# Fitting a minibinder to the sheet edge of a barstar-like protein

How does a small protein grip a site that is part strand and part helix? A strand edge offers backbone groups that need precisely aligned hydrogen-bond partners, while the helices beside it offer greasy side chains mixed with arginines. A binder has to suit both at once. That was the problem posed by our target, a barstar (barnase inhibitor) domain-containing protein from Streptomyces.

Here is the target: MTGTTYVVRLDGREMGDTDAVFLQFYDRLKLPDYFGWNWNALFDCLRDLHWLPAEHYVLVIEAADEILPGDPAGQRLLFGTLVRAGRRWSRTRRSDGIDLSRLVIVMTCAAASVPDLRQHLRACWDAEGDG

And here is the 80-residue starting binder: QLPVAVDNFIVINFDPDADRLDADEFPDDDVLYAVRLSQDGDRYKFALITRVDGEIKISLVTARKNADGKFEILSRRLLQ

Co-folded model of the target and the binder:
């Protein structure tokens, strides 16, 4: 496995409820058998990824405006989990400064959904920074 | 870094230094956003977000920054 950069694609259209979200991550990120199928377990896997060795991870989530429809609490849990994991990776940057951006998330969506989705992600981003 | 919105996508980059680059530093007009993955001297690795046939695509590139401040792409792999 040549682990310089690992790119994985997830599909928000297939994330209709919380179990579907976990299954999408389990399948696409090849989560290990000890995955606990809850949000804390997802965070633990996302900040680790030792079974997918790479210097950089690019997580592409397509149709992110279709994730968990009608479930804003679940959306906050997912987005908060993603932000927590990404910030954990940023704190493990190599000391020589050569490797940056260990985890990057790209979300696509309908153009009309961009302002609301961005604002939701900004709220989750700010909440993780209040500690 | 704050989520950055471009057209119909949003980028969340957790390294505060990586958001200082923009697409104008690449000569290709199809580059919408550039994520700096690493830098070693004048050699850079990027994930480029591009529009190809109306669709958003991710490319992995190695580049060098020229004297005019623009990037010269040394290698490129388009990821569907």
């Amino acid at each position: 496995m040549t682990g310089t950069t690992y790119v994985v694609r997830l599909d928000g259209r297939e994330m209709g409820d919380t179990d579907a979200v976990f299954l999408q991550f389990y399948d696409r990120l090849k989560l290990p058998d000890y995955f606990g199928w809850n949000w804390n377990a997802l965070f633990d896997c996302l900040r680790d990824l030792h079974w997918l060795p790479a210097e950089h991870y690019v997580l592409v989530i397509e149709a992110a405006d279709e994730i968990l429809p009608g479930d804003p609490a679940g959306q906050r849990l997912l987005f908060g989990t993603l932000v927590r994991a990404g910030r954990r990776w940023s704190r493990t940057r190599r000391s020589d400064g050569i490797d940056l951006s260990r985890l990057v998330i790209v979300m696509t969506c309908a153009a009309a959904s961009v302002p609301d989705l961005r604002q939701h992600l900004r709220a989750c981003w700010d909440a993780e920074g209040d500690g | 870094q704050l989520p950055v919105a471009v057209d119909n996508f949003i980028v969340i980059n957790f390294d505060p230094d990586a958001d200082r680059l923009d697409a104008d530093e690449f000569p290709d007009d199809d580059v919408l956003y550039a994520v700096r993955l690493s830098q070693d001297g004048d050699r850079y690795k990027f994930a480029l977000i591009t529009r190809v046939d109306g669709e958003i695509k991710i490319s992995l590139v190695t580049a060098r920054k020229n004297a005019d401040g623009k990037f010269e792409i040394l290698s490129r792999r388009l990821l569907q």

All the structures and binding outcomes I describe were computed, and none was measured.

At the start, binder I10 and I12, on the second strand, paired backbone to backbone with target M107 and I105, while later binder strands covered the target's sheet. A script chose the replacements, and each trial was compared with the best design so far, which I'll call the reference.

## 1. F14->M/Q39->N

The predicted effect of F14->M/Q39->N on binding was unfavorable. Binder F14, in a loop, had rested its ring against target V83, G86, R87, I105 and W125. Methionine kept only G86, adding a backbone hydrogen bond to target S90, and neighboring binder D15 lost its packing against target L100. Binder position 39 merely grazed target I98 either way. I infer that a flexible chain filled this hollow less well than a broad ring.

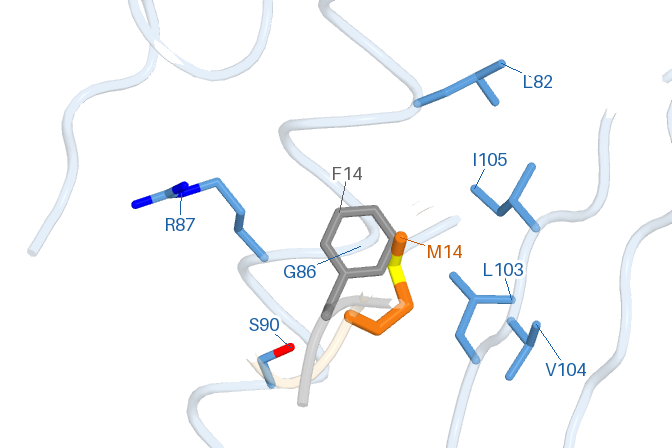
F14->M near target G86, R87, S90 and I105, with the old side chain gray, the new one orange and target residues blue. Dashes in these pictures mark polar contacts in a single prediction; the text goes by what most predictions agree on, which may be fewer bonds.

## 2. F9->Y/I10->W

Think of F9->Y/I10->W as a large downgrade to predicted binding. Binder F9 had leaned on target T108, while binder I10 joined strand pairing with packing against target L117, R118 and L121. The variant could not be placed reliably, so its contacts were unknown. Tryptophan may have been too bulky to fit between strand and helix, although the tyrosine could have contributed.

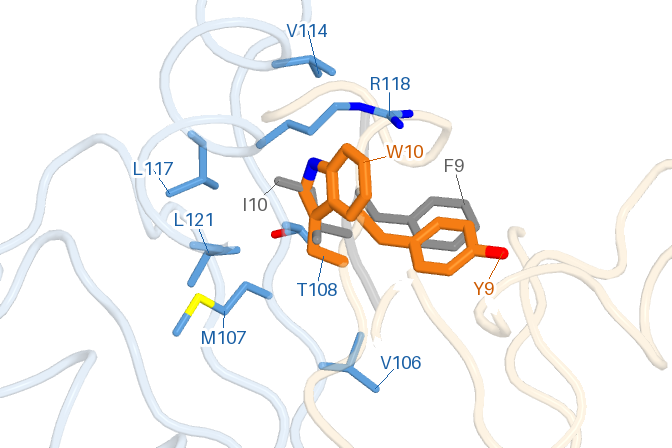
F9->Y/I10->W beside target M107, T108, L117, R118 and L121.

## 3. N8->D/F9->E

For N8->D/F9->E, modelled binding deteriorated sharply. At binder loop position 8, aspartate preserved the backbone pairing with target C109 and the contact with A111. Glutamate at 9, however, only brushed target M107 and T108, and backbone hydrogen bonds to target R118 and L100 disappeared elsewhere. Carboxylates are costly to strip of water, so adjacent acids may have suited this edge poorly.

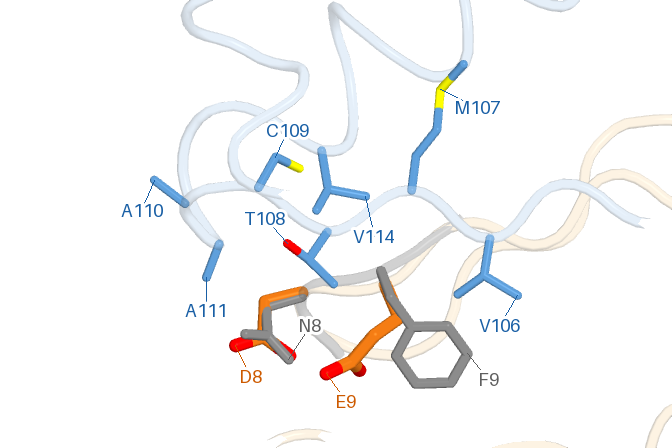
N8->D/F9->E along target M107, T108, C109 and A111.

## 4. L2->P/D19->E

L2->P/D19->E had a favorable effect on computed binding, and this variant became the reference. In the binder's opening loop, proline touched target R122 and W125 just as leucine had, and binder position 19 made no lasting contact in either form. Elsewhere, binder D15 gained a hydrogen bond to target S101 and binder K45 reached target T2, but binder I12 stopped packing against target I105 and binder E55 approached the like charge of target E62. Proline may have stiffened the loop; these mixed contacts did not explain the gain.

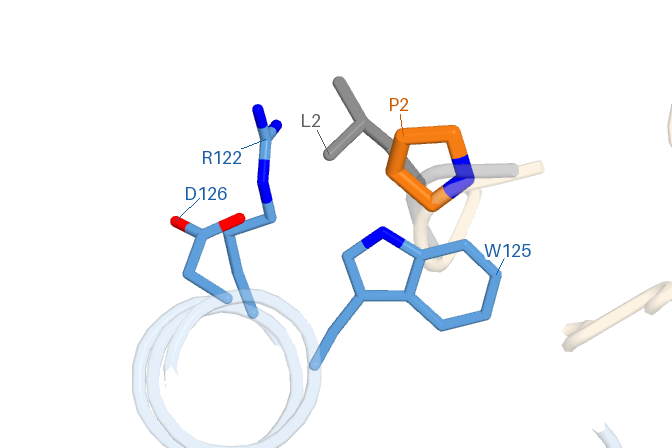
L2->P next to target R122, W125 and D126.

## 5. N13->Y/L37->S

N13->Y/L37->S amounted to a major downgrade in expected binding. Binder N13, in a loop, had hydrogen-bonded to target S101, whereas tyrosine only skimmed target L103, V104 and W125. On the third strand, serine gave up most of binder L37's contact with target H56. Binder R36 also lost its backbone bond to target S101. Some new packing appeared across the sheet, apparently too little to compensate.

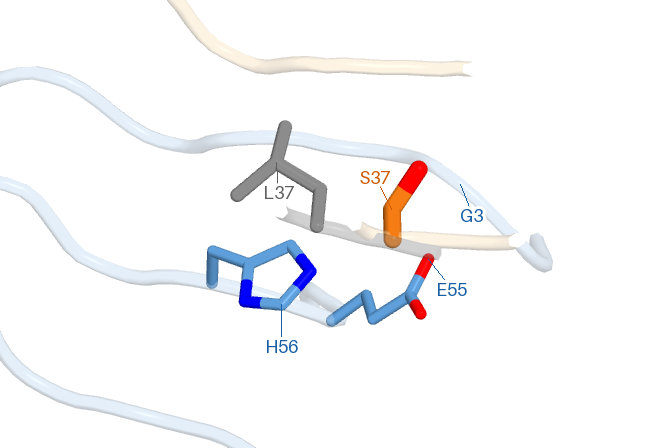
L37->S near target G3, E55 and H56, with the old binder laid onto the new pose.

## 6. N8->L/R36->F

With N8->L/R36->F, binding was predicted to deteriorate greatly. Binder N8 and R36 had made backbone hydrogen bonds to target C109 and S101, respectively. No trustworthy arrangement emerged for the variant, so I cannot say what became of them. Both replacements put a greasy group where a polar one had been, which may have unsettled the binder or its fit.

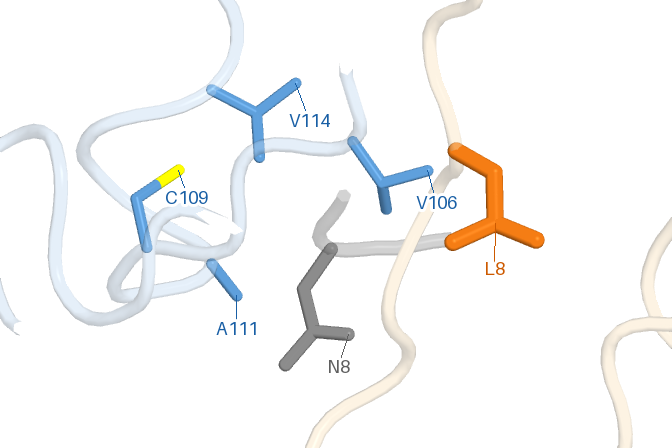
N8->L near target C109, A111 and V114, with the variant laid onto the earlier design's pose.

## 7. P3->A/D15->E

The modelled effect of P3->A/D15->E on binding was adverse. Binder P3 had nestled against the helix residues L121, R122 and W125 of the target; alanine offered just a backbone bond to target R118. At binder loop position 15, glutamate retained the salt bridge to target R93 but lost the hydrogen bond to S101. Either the missing ring or the longer acid could have been responsible.

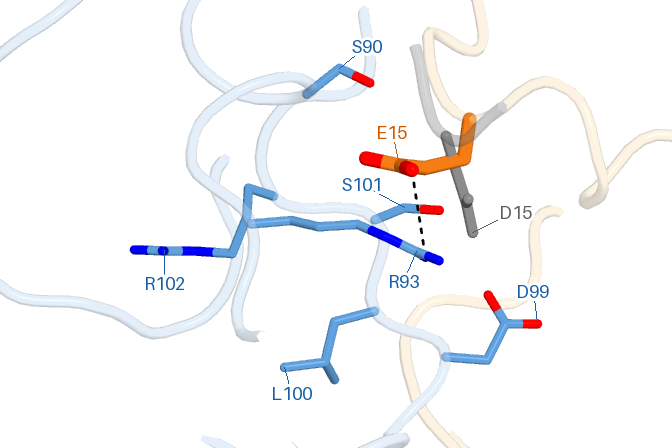
D15->E among target S90, R93, L100 and S101.

## 8. F9->D/D15->G

Count F9->D/D15->G as a downgrade to predicted binding. Binder F9 had covered target V106 and T108, while aspartate hardly reached that strand. Glycine at binder position 15 removed the salt bridge to target R93, the hydrogen bond to S101 and most of the local packing. Binder F14 gained a backbone pairing with target L103, which seemingly did not repay those losses.

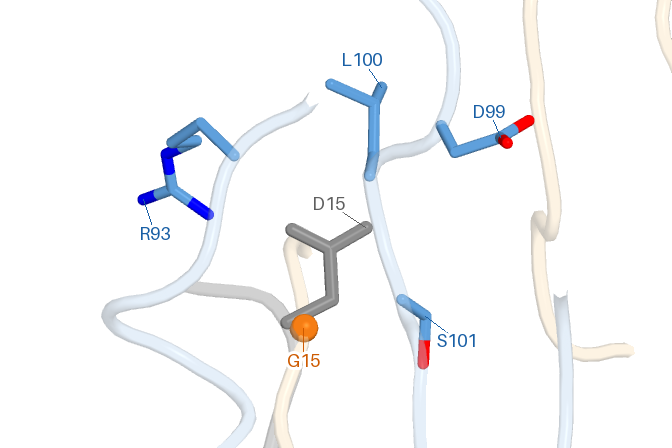
D15->G opposite target R93, L100 and S101.

## 9. P3->S/K45->W

For P3->S/K45->W, computed binding weakened. Like alanine before it, serine at binder position 3 made a backbone bond to target R118 and surrendered the proline's helix packing. On the fourth strand, tryptophan lay against target M1 and T2 but lacked binder K45's hydrogen bond to the backbone of target G3. The repeated pattern at position 3 suggested that the ring mattered, though it was not tested alone.

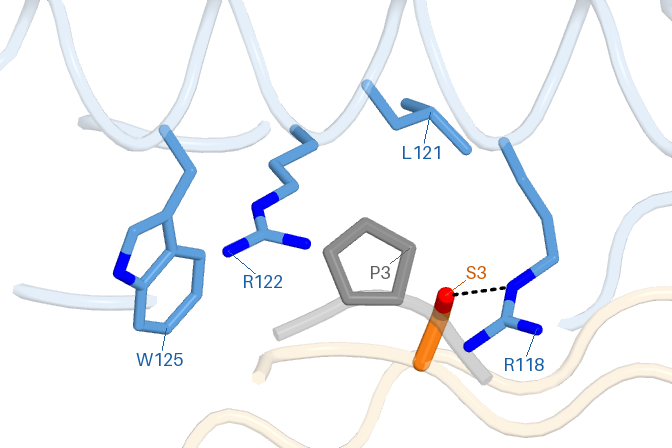
P3->S facing target R118, L121, R122 and W125.

## 10. D15->Q/R36->L

The binding prediction for D15->Q/R36->L was unfavorable. Glutamine at binder position 15 still touched target S101, but without the hydrogen bond, the packing against L100 or the salt bridge to R93, which a neutral amide cannot form. Leucine at binder position 36 lost the backbone bond to target S101. Since leucine has the same backbone groups as arginine, I suspect a local shift.

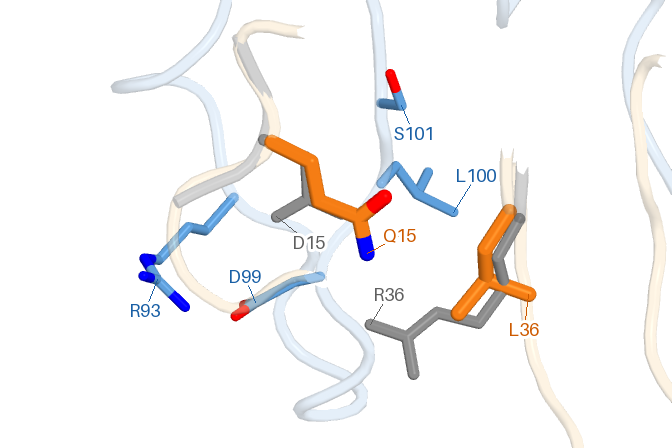
D15->Q/R36->L around target R93, L100 and S101.

## 11. L37->S/Q80->M

Think of L37->S/Q80->M as a step down in modelled binding. This time serine at binder position 37 stayed against target H56, and methionine at the binder's end extended its reach from target V7 to R9 and V60 as well. Yet binder D15 and R36 both lost hydrogen bonds to target S101. The cost may have lain there, as the replaced residues' own contacts did not account for it.

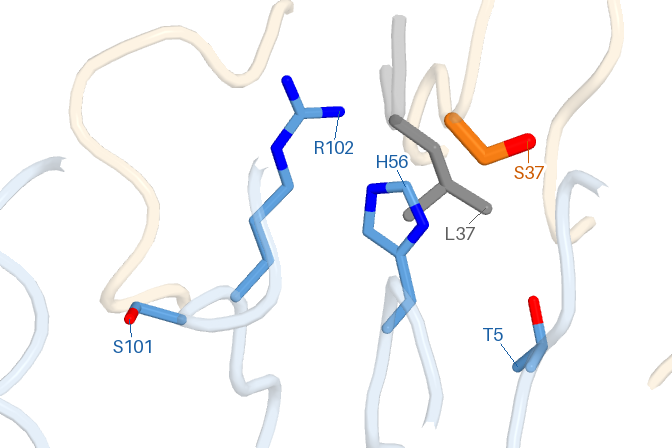
L37->S with target T5, H56, S101 and R102.

## 12. I12->L/F14->W

For I12->L/F14->W, predicted binding improved, and both replacements entered the reference. Leucine at binder position 12 kept the backbone pairing with target I105 and the contacts with L121 and W125, and added packing against I105. Tryptophan at 14 kept all of phenylalanine's partners and also reached target S90. Together they plausibly filled the space between strand and helices more completely, even though binder D15 let go of target S101.

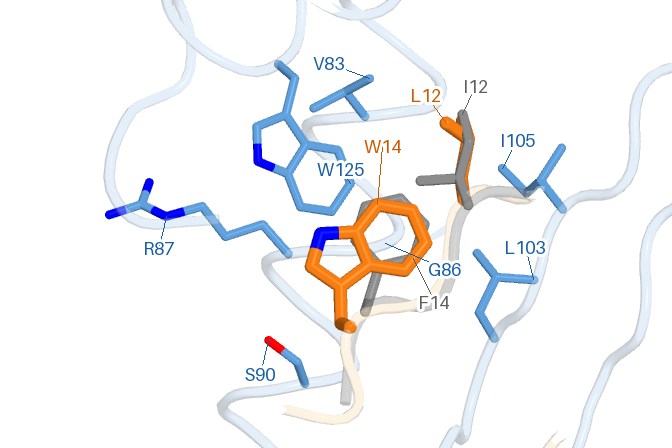
I12->L/F14->W against target V83, R87, S90, I105 and W125.

## 13. W14->F/P16->R

The expected effect of W14->F/P16->R on binding was negative. Returning binder position 14 to phenylalanine gave up target S90 and L103, and binder L12 slipped off target W125. Binder loop position 16 had no persistent contact before or after. This supported a preference for the larger ring, although removing a proline could also have loosened the loop.

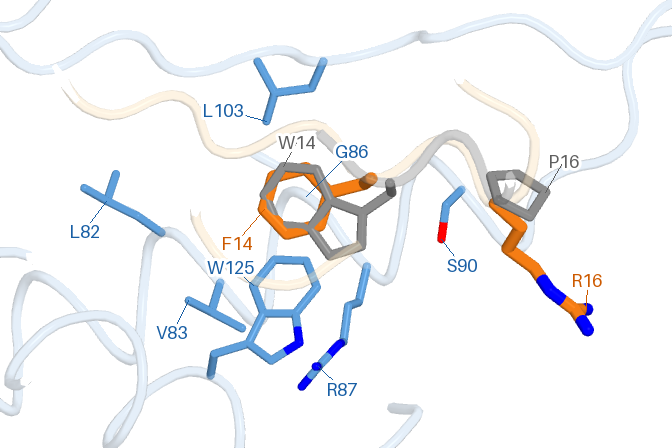
W14->F/P16->R with target V83, R87, S90, L103 and W125.

## 14. R36->Y/L79->V

R36->Y/L79->V was a downgrade to computed binding. Binder R36 had lain against target L100 and made its backbone bond to S101; tyrosine managed only a glancing touch of L100. On the binder's last strand, the shorter valine held target V7 but lost T5. Binder L37 and L60 took up contact with T5, so lost hydrogen bonds, including one from binder Q80 to target R9, may have mattered more.

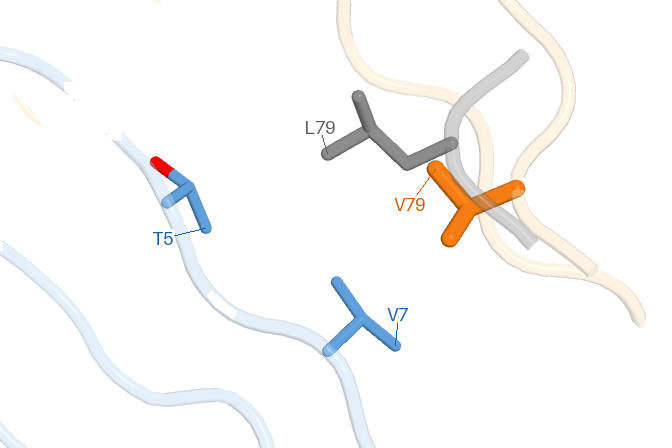
L79->V beside target T5 and V7.

## 15. P3->L/I58->V

With P3->L/I58->V, modelled binding declined. Leucine at binder position 3 retained target L121 and R122 but lost W125 and the backbone bond to R118. On the fifth strand, binder I58 had spanned target V7, V58 and V60, whereas valine, one carbon smaller, reached only V60. Being hydrophobic was apparently not enough; shape and reach seemed to count too.

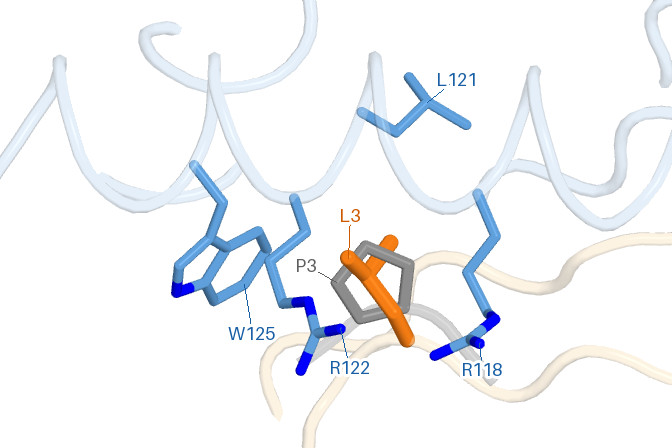
P3->L alongside target R118, L121, R122 and W125.

## 16. N8->K/F9->T

N8->K/F9->T had a favorable predicted effect on binding, and both were carried forward. Lysine at binder position 8 kept the backbone pairing with target C109 and the contact with A111, but lost asparagine's additional bond to C109. Threonine at 9 only grazed target V106, M107 and T108. These thinner contacts did not explain the gain. Perhaps threonine's liking for strands helped, or lysine's charge did; in any case, the ring at 9 was dispensable here.

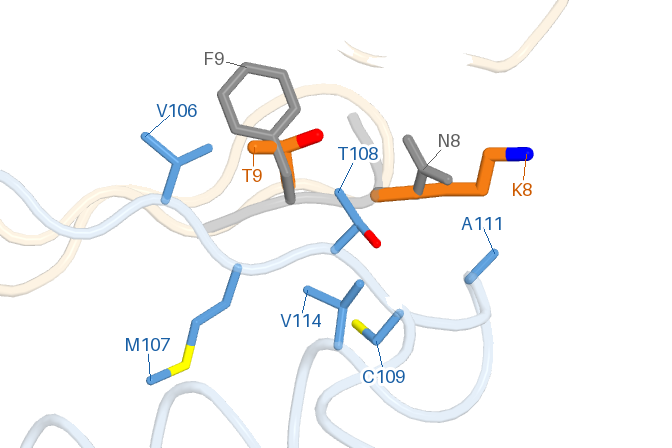
N8->K/F9->T along target V106, T108, C109 and A111.

## 17. I56->M/K57->Q

Regard I56->M/K57->Q as a downgrade to expected binding. On the binder's fifth strand, methionine kept target T108 and added V60 and V106, but lost the backbone bond to R9. Glutamine dropped lysine's faint touch of that same arginine. Meanwhile, binder I58 came away from target V7, V58 and V60, suggesting that methionine gained its contacts at a neighbor's expense.

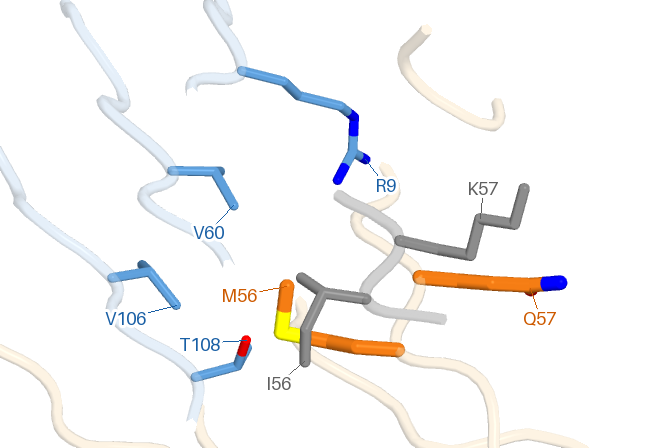
I56->M/K57->Q near target R9, V60, V106 and T108.

## The design and its lessons

The best design overall came from trial 16 and carried L2->P/N8->K/F9->T/I12->L/F14->W/D19->E. Its predicted binding was far better than that of the starting design, and its interface was modelled with confidence.

Here is its sequence: QPPVAVDKTIVLNWDPDAERLDADEFPDDDVLYAVRLSQDGDRYKFALITRVDGEIKISLVTARKNADGKFEILSRRLLQ

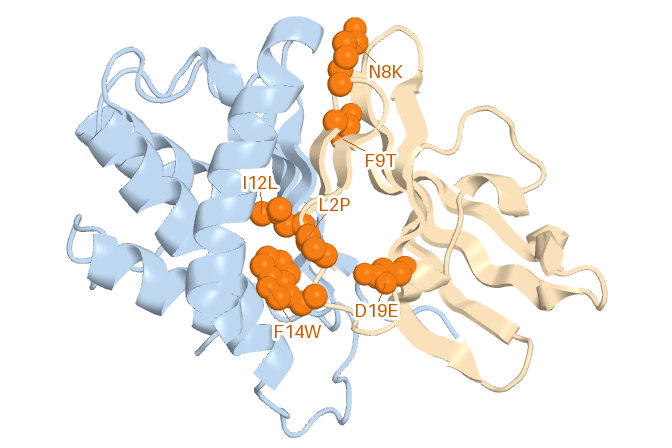
The whole final complex, with the target pale blue, the binder pale orange and side chains that differ from the start as orange spheres.

So what did this target want? Replacements came in pairs, so single-position preferences remain inferences. The predictions favored a binder whose backbone at 8, 10 and 12 paired with target C109, M107 and I105. Toward the helices, they favored proline at binder positions 2 and 3, branched aliphatic side chains at 10 and 12, and a broad aromatic ring, preferably tryptophan, at 14. Across the sheet, they favored keeping binder L37, I56, I58 and L79, with binder D15 and R36 beside the target loop at L100 and S101. Lysine and threonine together suited binder positions 8 and 9.

The predictions disfavored variants with an acid at binder position 9, a bulky ring at 10, a smaller side chain at 14, or substitutes for P3, D15 or R36, as well as those that shortened or reshaped the branched side chains lying on the target's sheet.